Scientist: The target is a LysR substrate-binding domain-containing protein from Stenotrophomonas, possibly a single domain of it, and the binder is a 94-residue minibinder.

The target sequence is: MQRDELAILHLLPEELGGTCAAENRVFVPPWVAAQKRSIDLLTVLPMMRAGKLNRYSAVPVFRGSSFVPAEIAIHAQDPAGFATTIDIW

The starting design is: DLEEVELTEEEQEEAYEIFREAVEAGLISGVSLEELESYEFIGAMVYRDGDNYILSAAFYDPEDDVYIVLSVLIDNETGEILFNNKRVIVEEPN

Modelled complex:
């Protein structure tokens, strides 16, 4: 049986000043939400607290008529660089 | 929905061993045991997802100067790894 459950994910995490505003929320499979949170909390946040990153963006890419993004592109920088893309579908 | 669980230091060590054993058994794609043992373990998190849970761990590869996040979906009743993923985080030039 295929599961179609979705979780709400904040693009800019609350720990980095993200809010619950609609433009900061996307619906993704729970696996994706866990992966994004893990990247943000285990890598980005520690580097930002250490002063190695000062800028952050997480950009969803939508395809077709789906309200679930196909990708989330994560970038952080200043002075270090950090990039990864989560492929969703 | 997805419940995020913080781990103690002891639980972090147990999480690392779960990944180590899974890699040794060939259950995680894209990383060898030799590679895993060469990484610096940064930490792990657990997420509850109904009858399963997701265990994620972040590593730093000093040779390539990249971060790696490994994740596994584990059946809560059997302990079986149902799904796994590796994500490499590369340094972006200025």
């Amino acid at each position: 049986m295929q599961r179609d459950e979705l979780a709400i994910l904040h693009l800019l995490p609350e720990e980095l000043g993200g809010t619950c505003a609609a433009e900061n929320r996307v619906f993704v499979p729970p696996w994706v939400a866990a992966q994004k949170r893990s990247i943000d909390l285990l890598t980005v946040l520690p580097m930002m607290r250490a002063g190695k990153l000062n800028r952050y963006s997480a950009v969803p890419v939508f395809r077709g008529s789906s309200f679930v993004p196909a990708e989330i592109a994560i970038h952080a920088q200043d002075p270090a660089g950090f990039a990864t893309t989560i492929d969703i579908w | 929905d997805l419940e995020e669980v913080e781990l103690t230091e002891e639980e972090q060590e147990e999480a690392y061993e779960i990944f180590r054993e899974a890699v040794e058994a060939g259950l995680i794609s894209g990383v060898s045991l030799e590679e895993l043992e060469s990484y610096e373990f940064i930490g792990a998190m657990v997420y509850r997802d109904g009858d399963n849970y997701i265990l994620s761990a972040a590593f730093y590869d000093p040779e390539d100067d990249v971060y790696i996040v490994l994740s596994v979906l584990i059946d809560n009743e059997t302990g079986e790894i149902l799904f796994n993923n590796k994500r490499v985080i590369v340094e972006e030039p200025n």

Where does the binder sit?

Colleague: It lays its beta sheet over a helical region of the target, from Pro30 to Met47, and runs its fourth strand along the target strand around Ala83. Everything here is computed rather than measured: the structures are predictions, and each verdict on binding comes from scoring their interfaces.

Scientist: What does Gly43→Leu do? This glycine, in the binder's first strand, only grazes target Leu42.

Colleague: The mutant scores about level with the starting design, which is kept. The leucine lies against target Pro46, Arg49 and Ala50, but the binder adopts a different pose, so these contacts are not simply additions to the old interface.

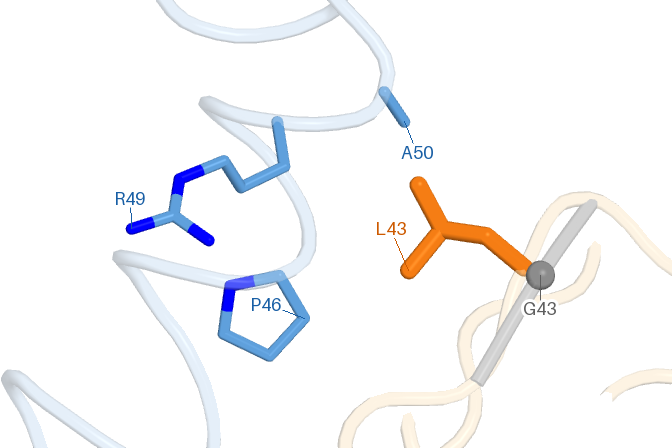
Gly43→Leu near target Pro46, Arg49 and Ala50, with the old binder laid onto the new pose, the old side chain gray, the new one orange and target residues blue. Throughout, dashed lines are the polar contacts of just the one model drawn; the discussion ignores those that don't recur across predictions.

Scientist: Binder Ser71, in the third strand, touches target Trp31. What about Ser71→Leu?

Colleague: Predicted affinity is much higher, and this becomes the best design so far. The leucine packs against target Ala34 and Gln35, and binder Ile54 gains target Pro30. Meanwhile, binder Leu73 loses target Trp31, and binder Asn94 loses its hydrogen bond to the backbone of target Pro79. The larger, nonpolar side chain probably fills space against the helix that serine leaves open.

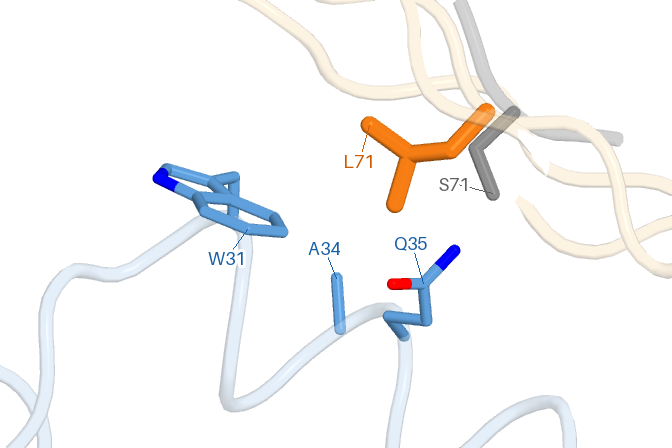
Ser71→Leu beside target Trp31, Ala34 and Gln35.

Scientist: So binder Ile54, in the second strand, now touches target Pro30, Trp31 and Ala34. How does Ile54→Val fare?

Colleague: It scores below the best design so far, so isoleucine stays. Valine reaches only target Ala34. Being a carbon smaller, it seems unable to cover the neighboring proline and tryptophan rings.

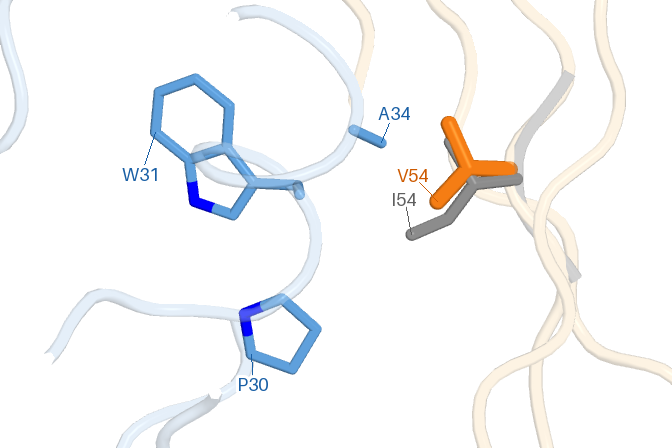
Ile54→Val with target Pro30, Trp31 and Ala34.

Scientist: And Asn94→Ile, at the binder's C-terminus, where the asparagine just brushes target Pro79?

Colleague: Predicted affinity is essentially unchanged, and the mutation is left behind. Isoleucine finds no lasting contact with the target, perhaps because the chain end is too mobile to bury it.

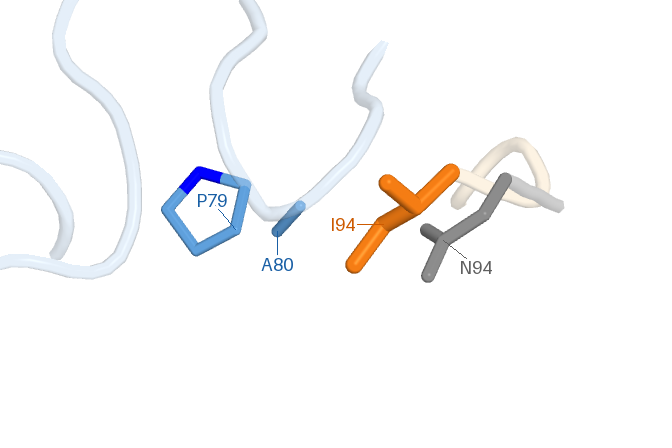
Asn94→Ile with target Pro79 and Ala80.

Scientist: Back at the binder glycine that grazes target Leu42, what does Gly43→Ala give?

Colleague: It ties, roughly, with the best design so far, and glycine remains. Alanine also only skims target Leu42, so a methyl group apparently adds little buried surface.

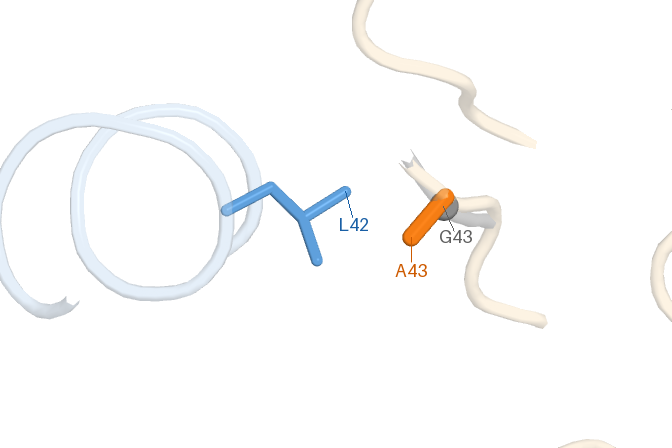
Gly43→Ala next to target Leu42.

Scientist: Binder Arg87, in the fourth strand, touches target Gln35, hydrogen-bonds to the backbone of target Thr85 and forms a salt bridge with target Asp87. What happens with Arg87→Asn?

Colleague: The mutation is predicted to stabilize the complex and is carried forward. The salt bridge goes, but asparagine keeps the other contacts, packs against target Ile39 and Ile86, and hydrogen-bonds to target Thr84. Hydrogen bonds also form from the backbone of binder Val69 to target Gln35, and from binder Asn94 to the backbone of target Pro79. A neutral amide may fit between the target's helix and strand more snugly than the long, charged arginine.

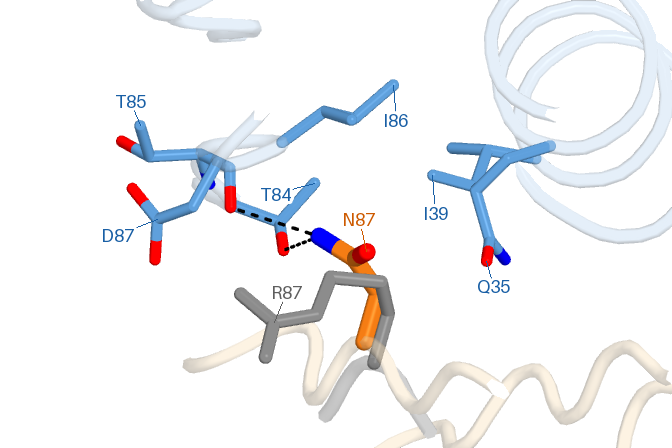
Arg87→Asn among target Gln35, Ile39, Thr84, Thr85, Ile86 and Asp87.

Scientist: Glu92, in the binder's tail, hydrogen-bonds to target His75, pairs backbones with target Gly81, and rests against that glycine and target Ala83. What about Glu92→Leu?

Colleague: There is no real change in predicted affinity, so glutamate stays. Leucine retains the backbone pairing and packing and adds target Phe82, but cannot bond to the histidine. Binder Asn94 also lets go of target Pro79. The extra packing may just offset the polar losses.

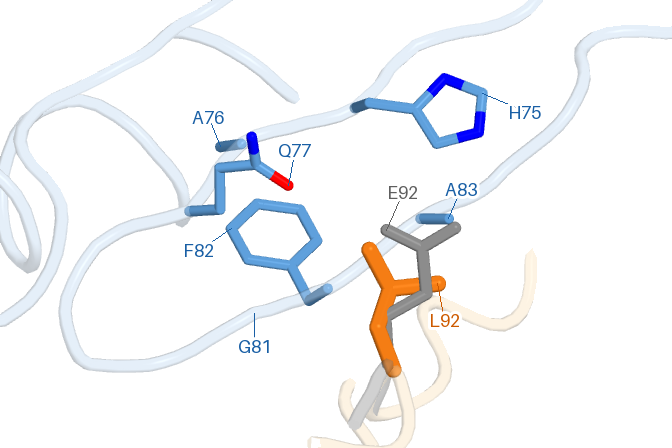
Glu92→Leu with target His75, Gly81, Phe82, Ala83 and their neighbors.

Scientist: Binder Val69, in the third strand, packs against target Ile39 while its backbone bonds to target Gln35. How does Val69→Arg compare?

Colleague: It scores far below the best design so far and is dropped. Arginine still touches target Ile39, as binder Ile89 now does, and hydrogen-bonds to target Thr43. However, binder Asn87 loses target Ile39 and Ile86, and binder Tyr47 loses its bond to the backbone of target Ser38. A bulky, charged group at this nonpolar spot probably disturbs its neighbors and is costly to remove from water.

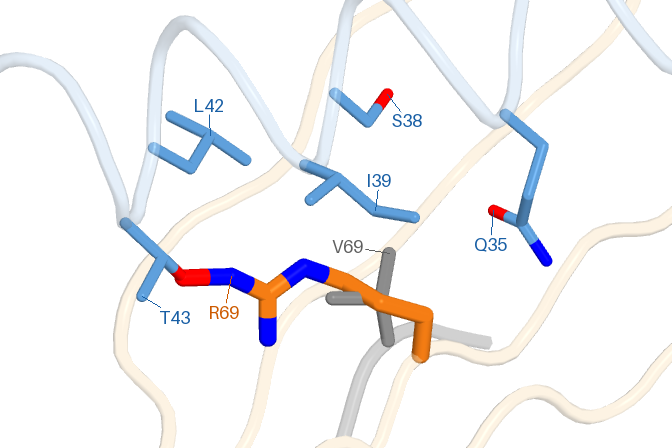
Val69→Arg with target Gln35, Ser38, Ile39, Leu42 and Thr43.

Scientist: Binder Phe83, in the fourth strand, leans on target Trp31. What does Phe83→Lys do?

Colleague: Predicted affinity holds about steady, and the mutation is not adopted. Lysine also lies against the tryptophan, although binder Asn94 loses its bond to target Pro79. The hydrocarbon part of lysine may stand in for the ring.

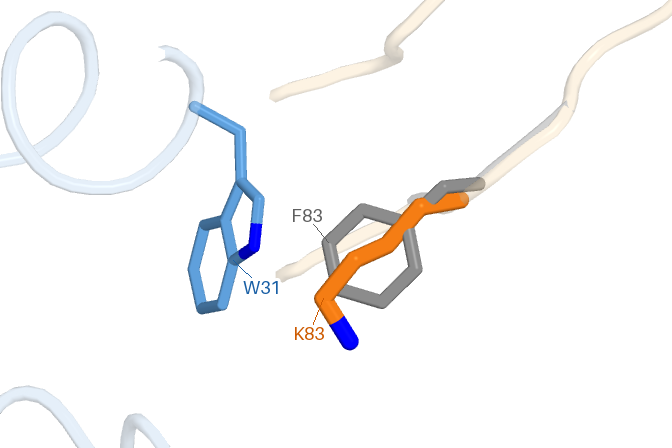
Phe83→Lys beside target Trp31.

Scientist: What about Ile54→Leu, where the binder's isoleucine covers target Pro30, Trp31 and Ala34?

Colleague: This mutant scores on a par with the best design so far, so isoleucine remains. Leucine covers the same residues. Set beside the valine result, that suggests size matters more here than where the side chain branches.

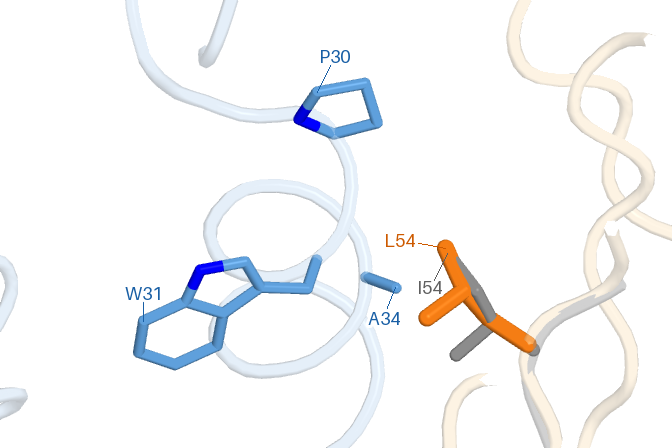
Ile54→Leu with target Pro30, Trp31 and Ala34.

Scientist: And Glu92→Asp, shortening the binder residue that bonds to target His75 and Gly81 and touches target Ala83?

Colleague: Predicted affinity hardly moves, and glutamate is kept. Aspartate retains only the packing against target Gly81, and the bond from binder Asn94 to target Pro79 disappears too. That so much can go suggests these tail contacts contribute little.

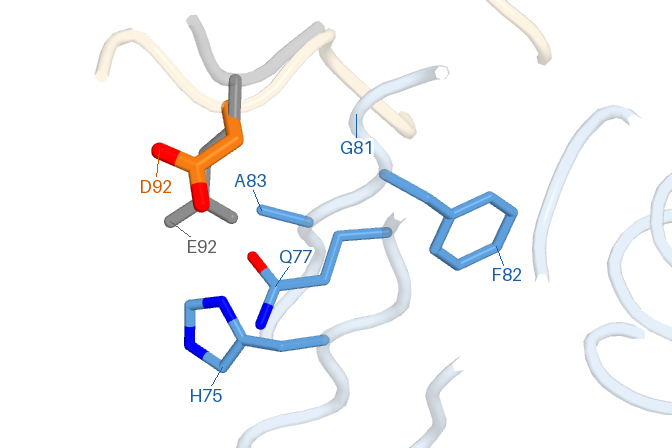
Glu92→Asp with target His75, Gln77, Gly81, Phe82 and Ala83.

Scientist: How does Gly43→Phe fare, at the binder glycine lightly touching target Leu42?

Colleague: It is predicted to destabilize the complex greatly and is discarded. The binder cannot be placed reliably, so there are no new contacts to interpret. Since alanine and leucine are tolerated, the rigid ring may be too hard to accommodate, but that is a guess.

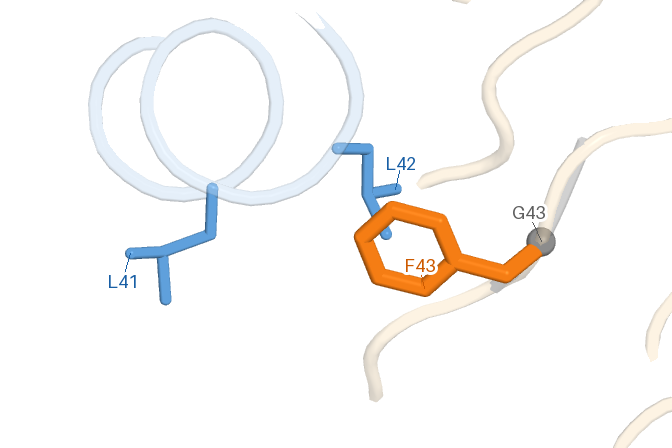
Gly43→Phe laid onto the earlier design's pose, with target Leu41 and Leu42.

Scientist: Binder Tyr47, in the first strand, packs against target Ala34 and Arg37. It hydrogen-bonds to the backbones of target Ala34 and Ser38, and to that serine's side chain. What about Tyr47→Phe?

Colleague: The mutant scores about the same as the best design so far, and tyrosine stays. Phenylalanine keeps the packing and loses the hydrogen bonds. The hydroxyl may gain little by trading bonds to water for bonds to the target.

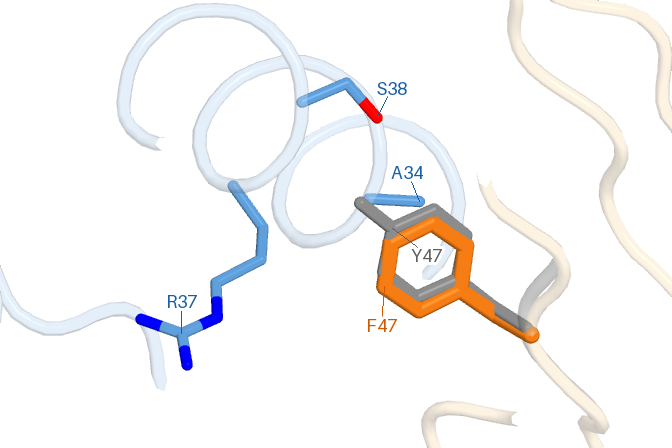
Tyr47→Phe with target Ala34, Arg37 and Ser38.

Scientist: What does Phe83→Met do to the binder's contact with target Trp31?

Colleague: It leaves predicted affinity much as it is and is not taken up. Methionine maintains that contact, while binder Val90 stops packing against target Ala83 and binder Asn94 loses target Pro79. A flexible nonpolar chain seems an adequate substitute.

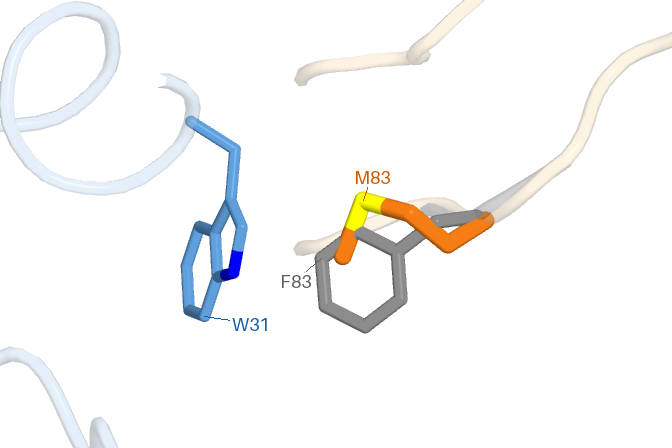
Phe83→Met beside target Trp31.

Scientist: And Phe83→Trp, enlarging the binder ring that meets target Trp31?

Colleague: It scores roughly even with the best design so far, so phenylalanine remains. The new ring touches the same target tryptophan. With lysine and methionine also tolerated, this looks like a permissive edge of the interface.

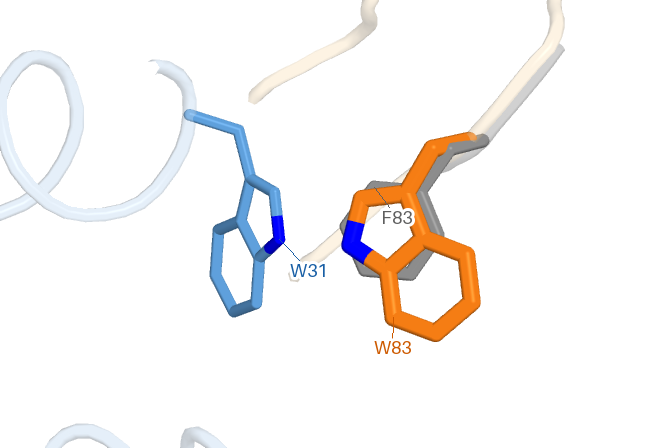
Phe83→Trp beside target Trp31.

Scientist: What about Val66→Ser with Val90→Thr? Binder Val66, in the third strand, has no persistent target contact. Binder Val90, in the fourth, packs against target Ala83 and pairs with its backbone.

Colleague: Predicted affinity is higher, and both mutations join the best design so far. Binder Ser66 likewise makes no persistent contact. Binder Thr90 keeps the backbone pairing but not the packing, and binder Ile89 gains target Ile39. Threonine suits strands and may sit more comfortably in water, but the contacts don't clearly explain the gain, and neither mutation can be credited alone.

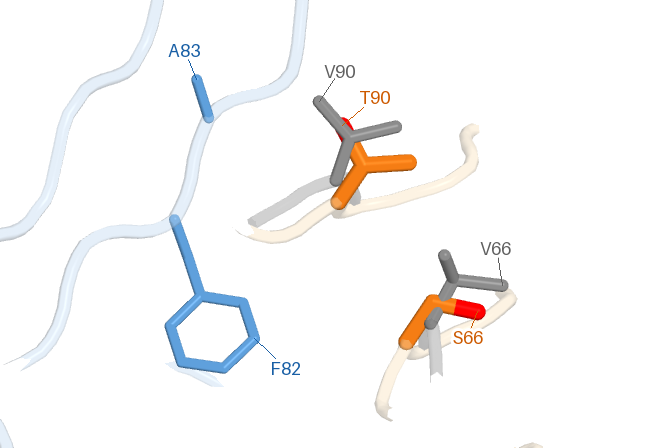
Val90→Thr and Val66→Ser, with target Phe82 and Ala83.

Scientist: In the binder's N-terminal loop, Leu2 touches target Ala33 and Ala34, and Glu4 forms a salt bridge with target Arg37. How does Leu2→Ile with Glu4→His compare?

Colleague: Together they make no clear difference to predicted affinity, and neither is kept. Isoleucine adds target Pro30, while histidine gives up the salt bridge and merely brushes target Leu41. Binder Asp1 gains contacts with target His10 and Arg37, but binder Asn85 and Asn87 lose theirs with target Gln35. The gains and losses may cancel.

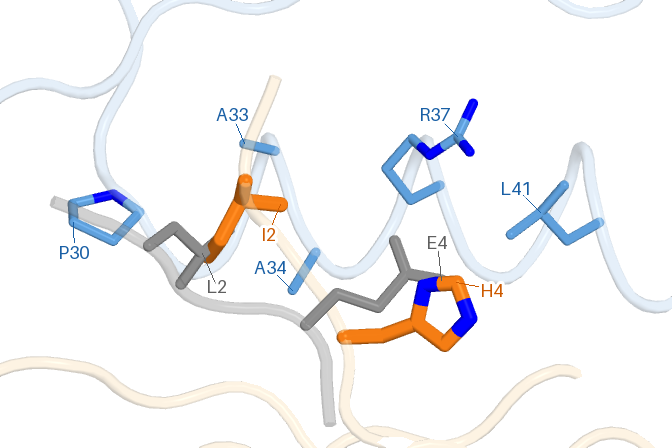
Leu2→Ile and Glu4→His with target Pro30, Ala33, Ala34, Arg37 and Leu41.

Scientist: Binder Asn87 packs against target Gln35, Ile39 and Ile86 and bonds to target Thr84 and Thr85. What does Asn87→Gln give?

Colleague: It scores about level with the best design so far, which keeps asparagine. Glutamine reproduces those contacts, suggesting that either amide fits. Elsewhere, binder Val69 gains packing against target Gln35, binder Met45 loses target Ser38, and binder Ile54 loses target Trp31.

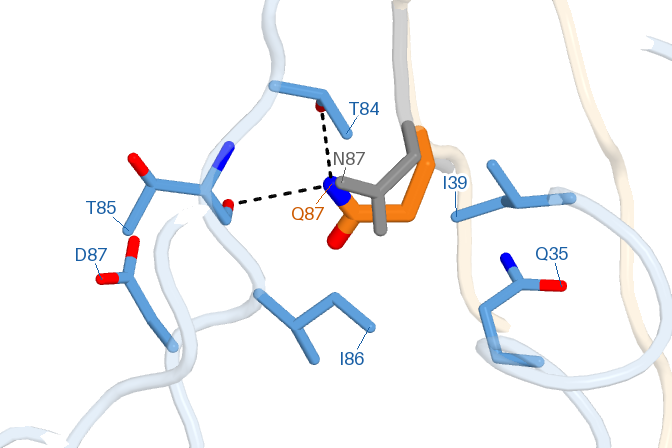
Asn87→Gln among target Gln35, Ile39, Thr84, Thr85, Ile86 and Asp87.

Scientist: And Gly43→Met with Ile54→Leu? The binder's glycine skims target Leu42, and its isoleucine covers target Pro30, Trp31 and Ala34.

Colleague: Predicted affinity is about the same, so the pair is set aside. Methionine packs against target Leu42, and leucine preserves the isoleucine's contacts. Binder Met45 loses target Ser38, however, and binder Tyr47 loses its bond to the backbone of target Ala34, possibly offsetting the new packing.

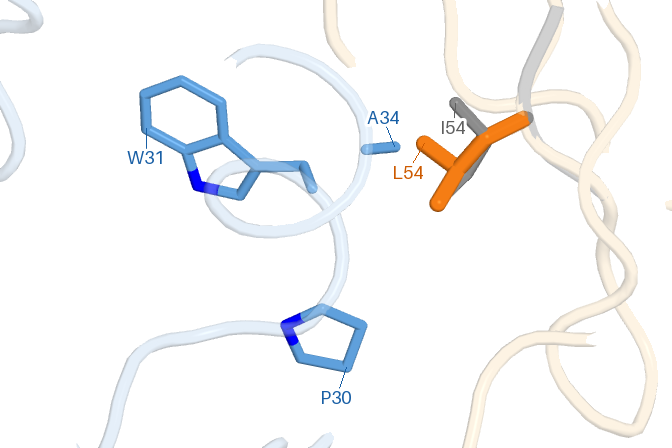
The Ile54→Leu mutation of this pair, with target Pro30, Trp31 and Ala34.

Scientist: Which design comes out best overall?

Colleague: The one carrying Val66→Ser, Ser71→Leu, Arg87→Asn and Val90→Thr. It scores far above the starting design, and its interface is predicted with confidence.

Its sequence is: DLEEVELTEEEQEEAYEIFREAVEAGLISGVSLEELESYEFIGAMVYRDGDNYILSAAFYDPEDDSYIVLLVLIDNETGEILFNNKNVITEEPN

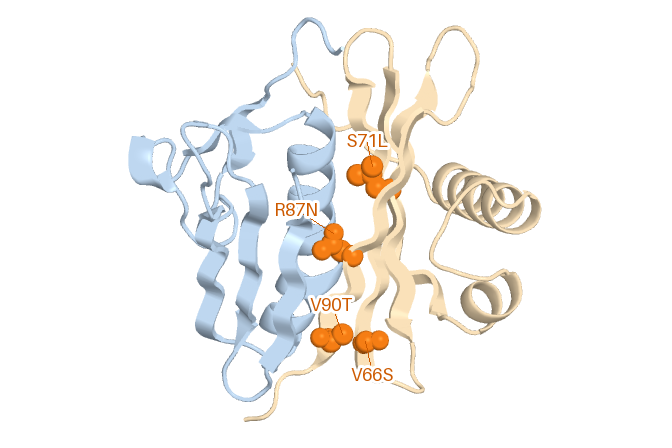
The whole final complex, with the target pale blue, the binder pale orange and side chains that differ from the start as orange spheres.

Scientist: What does this target want from a binder?

Colleague: The predictions favor medium-sized nonpolar side chains against the target helix from Pro30 to Gln35: leucine at binder position 71, and isoleucine or leucine at 54. At binder position 87 they favor a neutral amide that reaches both helix and strand, and at 69, valine against target Ile39. Serine at binder position 66 and threonine at 90 are favored as a pair, with the backbone pairing to target Ala83 intact.

Binder Met45, Ser56, Tyr67 and Ile89 also line the modelled interface, though their preferences are untested. Either tyrosine or phenylalanine serves at binder position 47, while 83, 92 and 94 accept every substitution tried without benefit.

The predictions argue against shrinking binder position 54 to valine, putting arginine at 69, or putting phenylalanine at 43. Overall, they appear to reward a close fit along the target helix more than added contacts at the edges.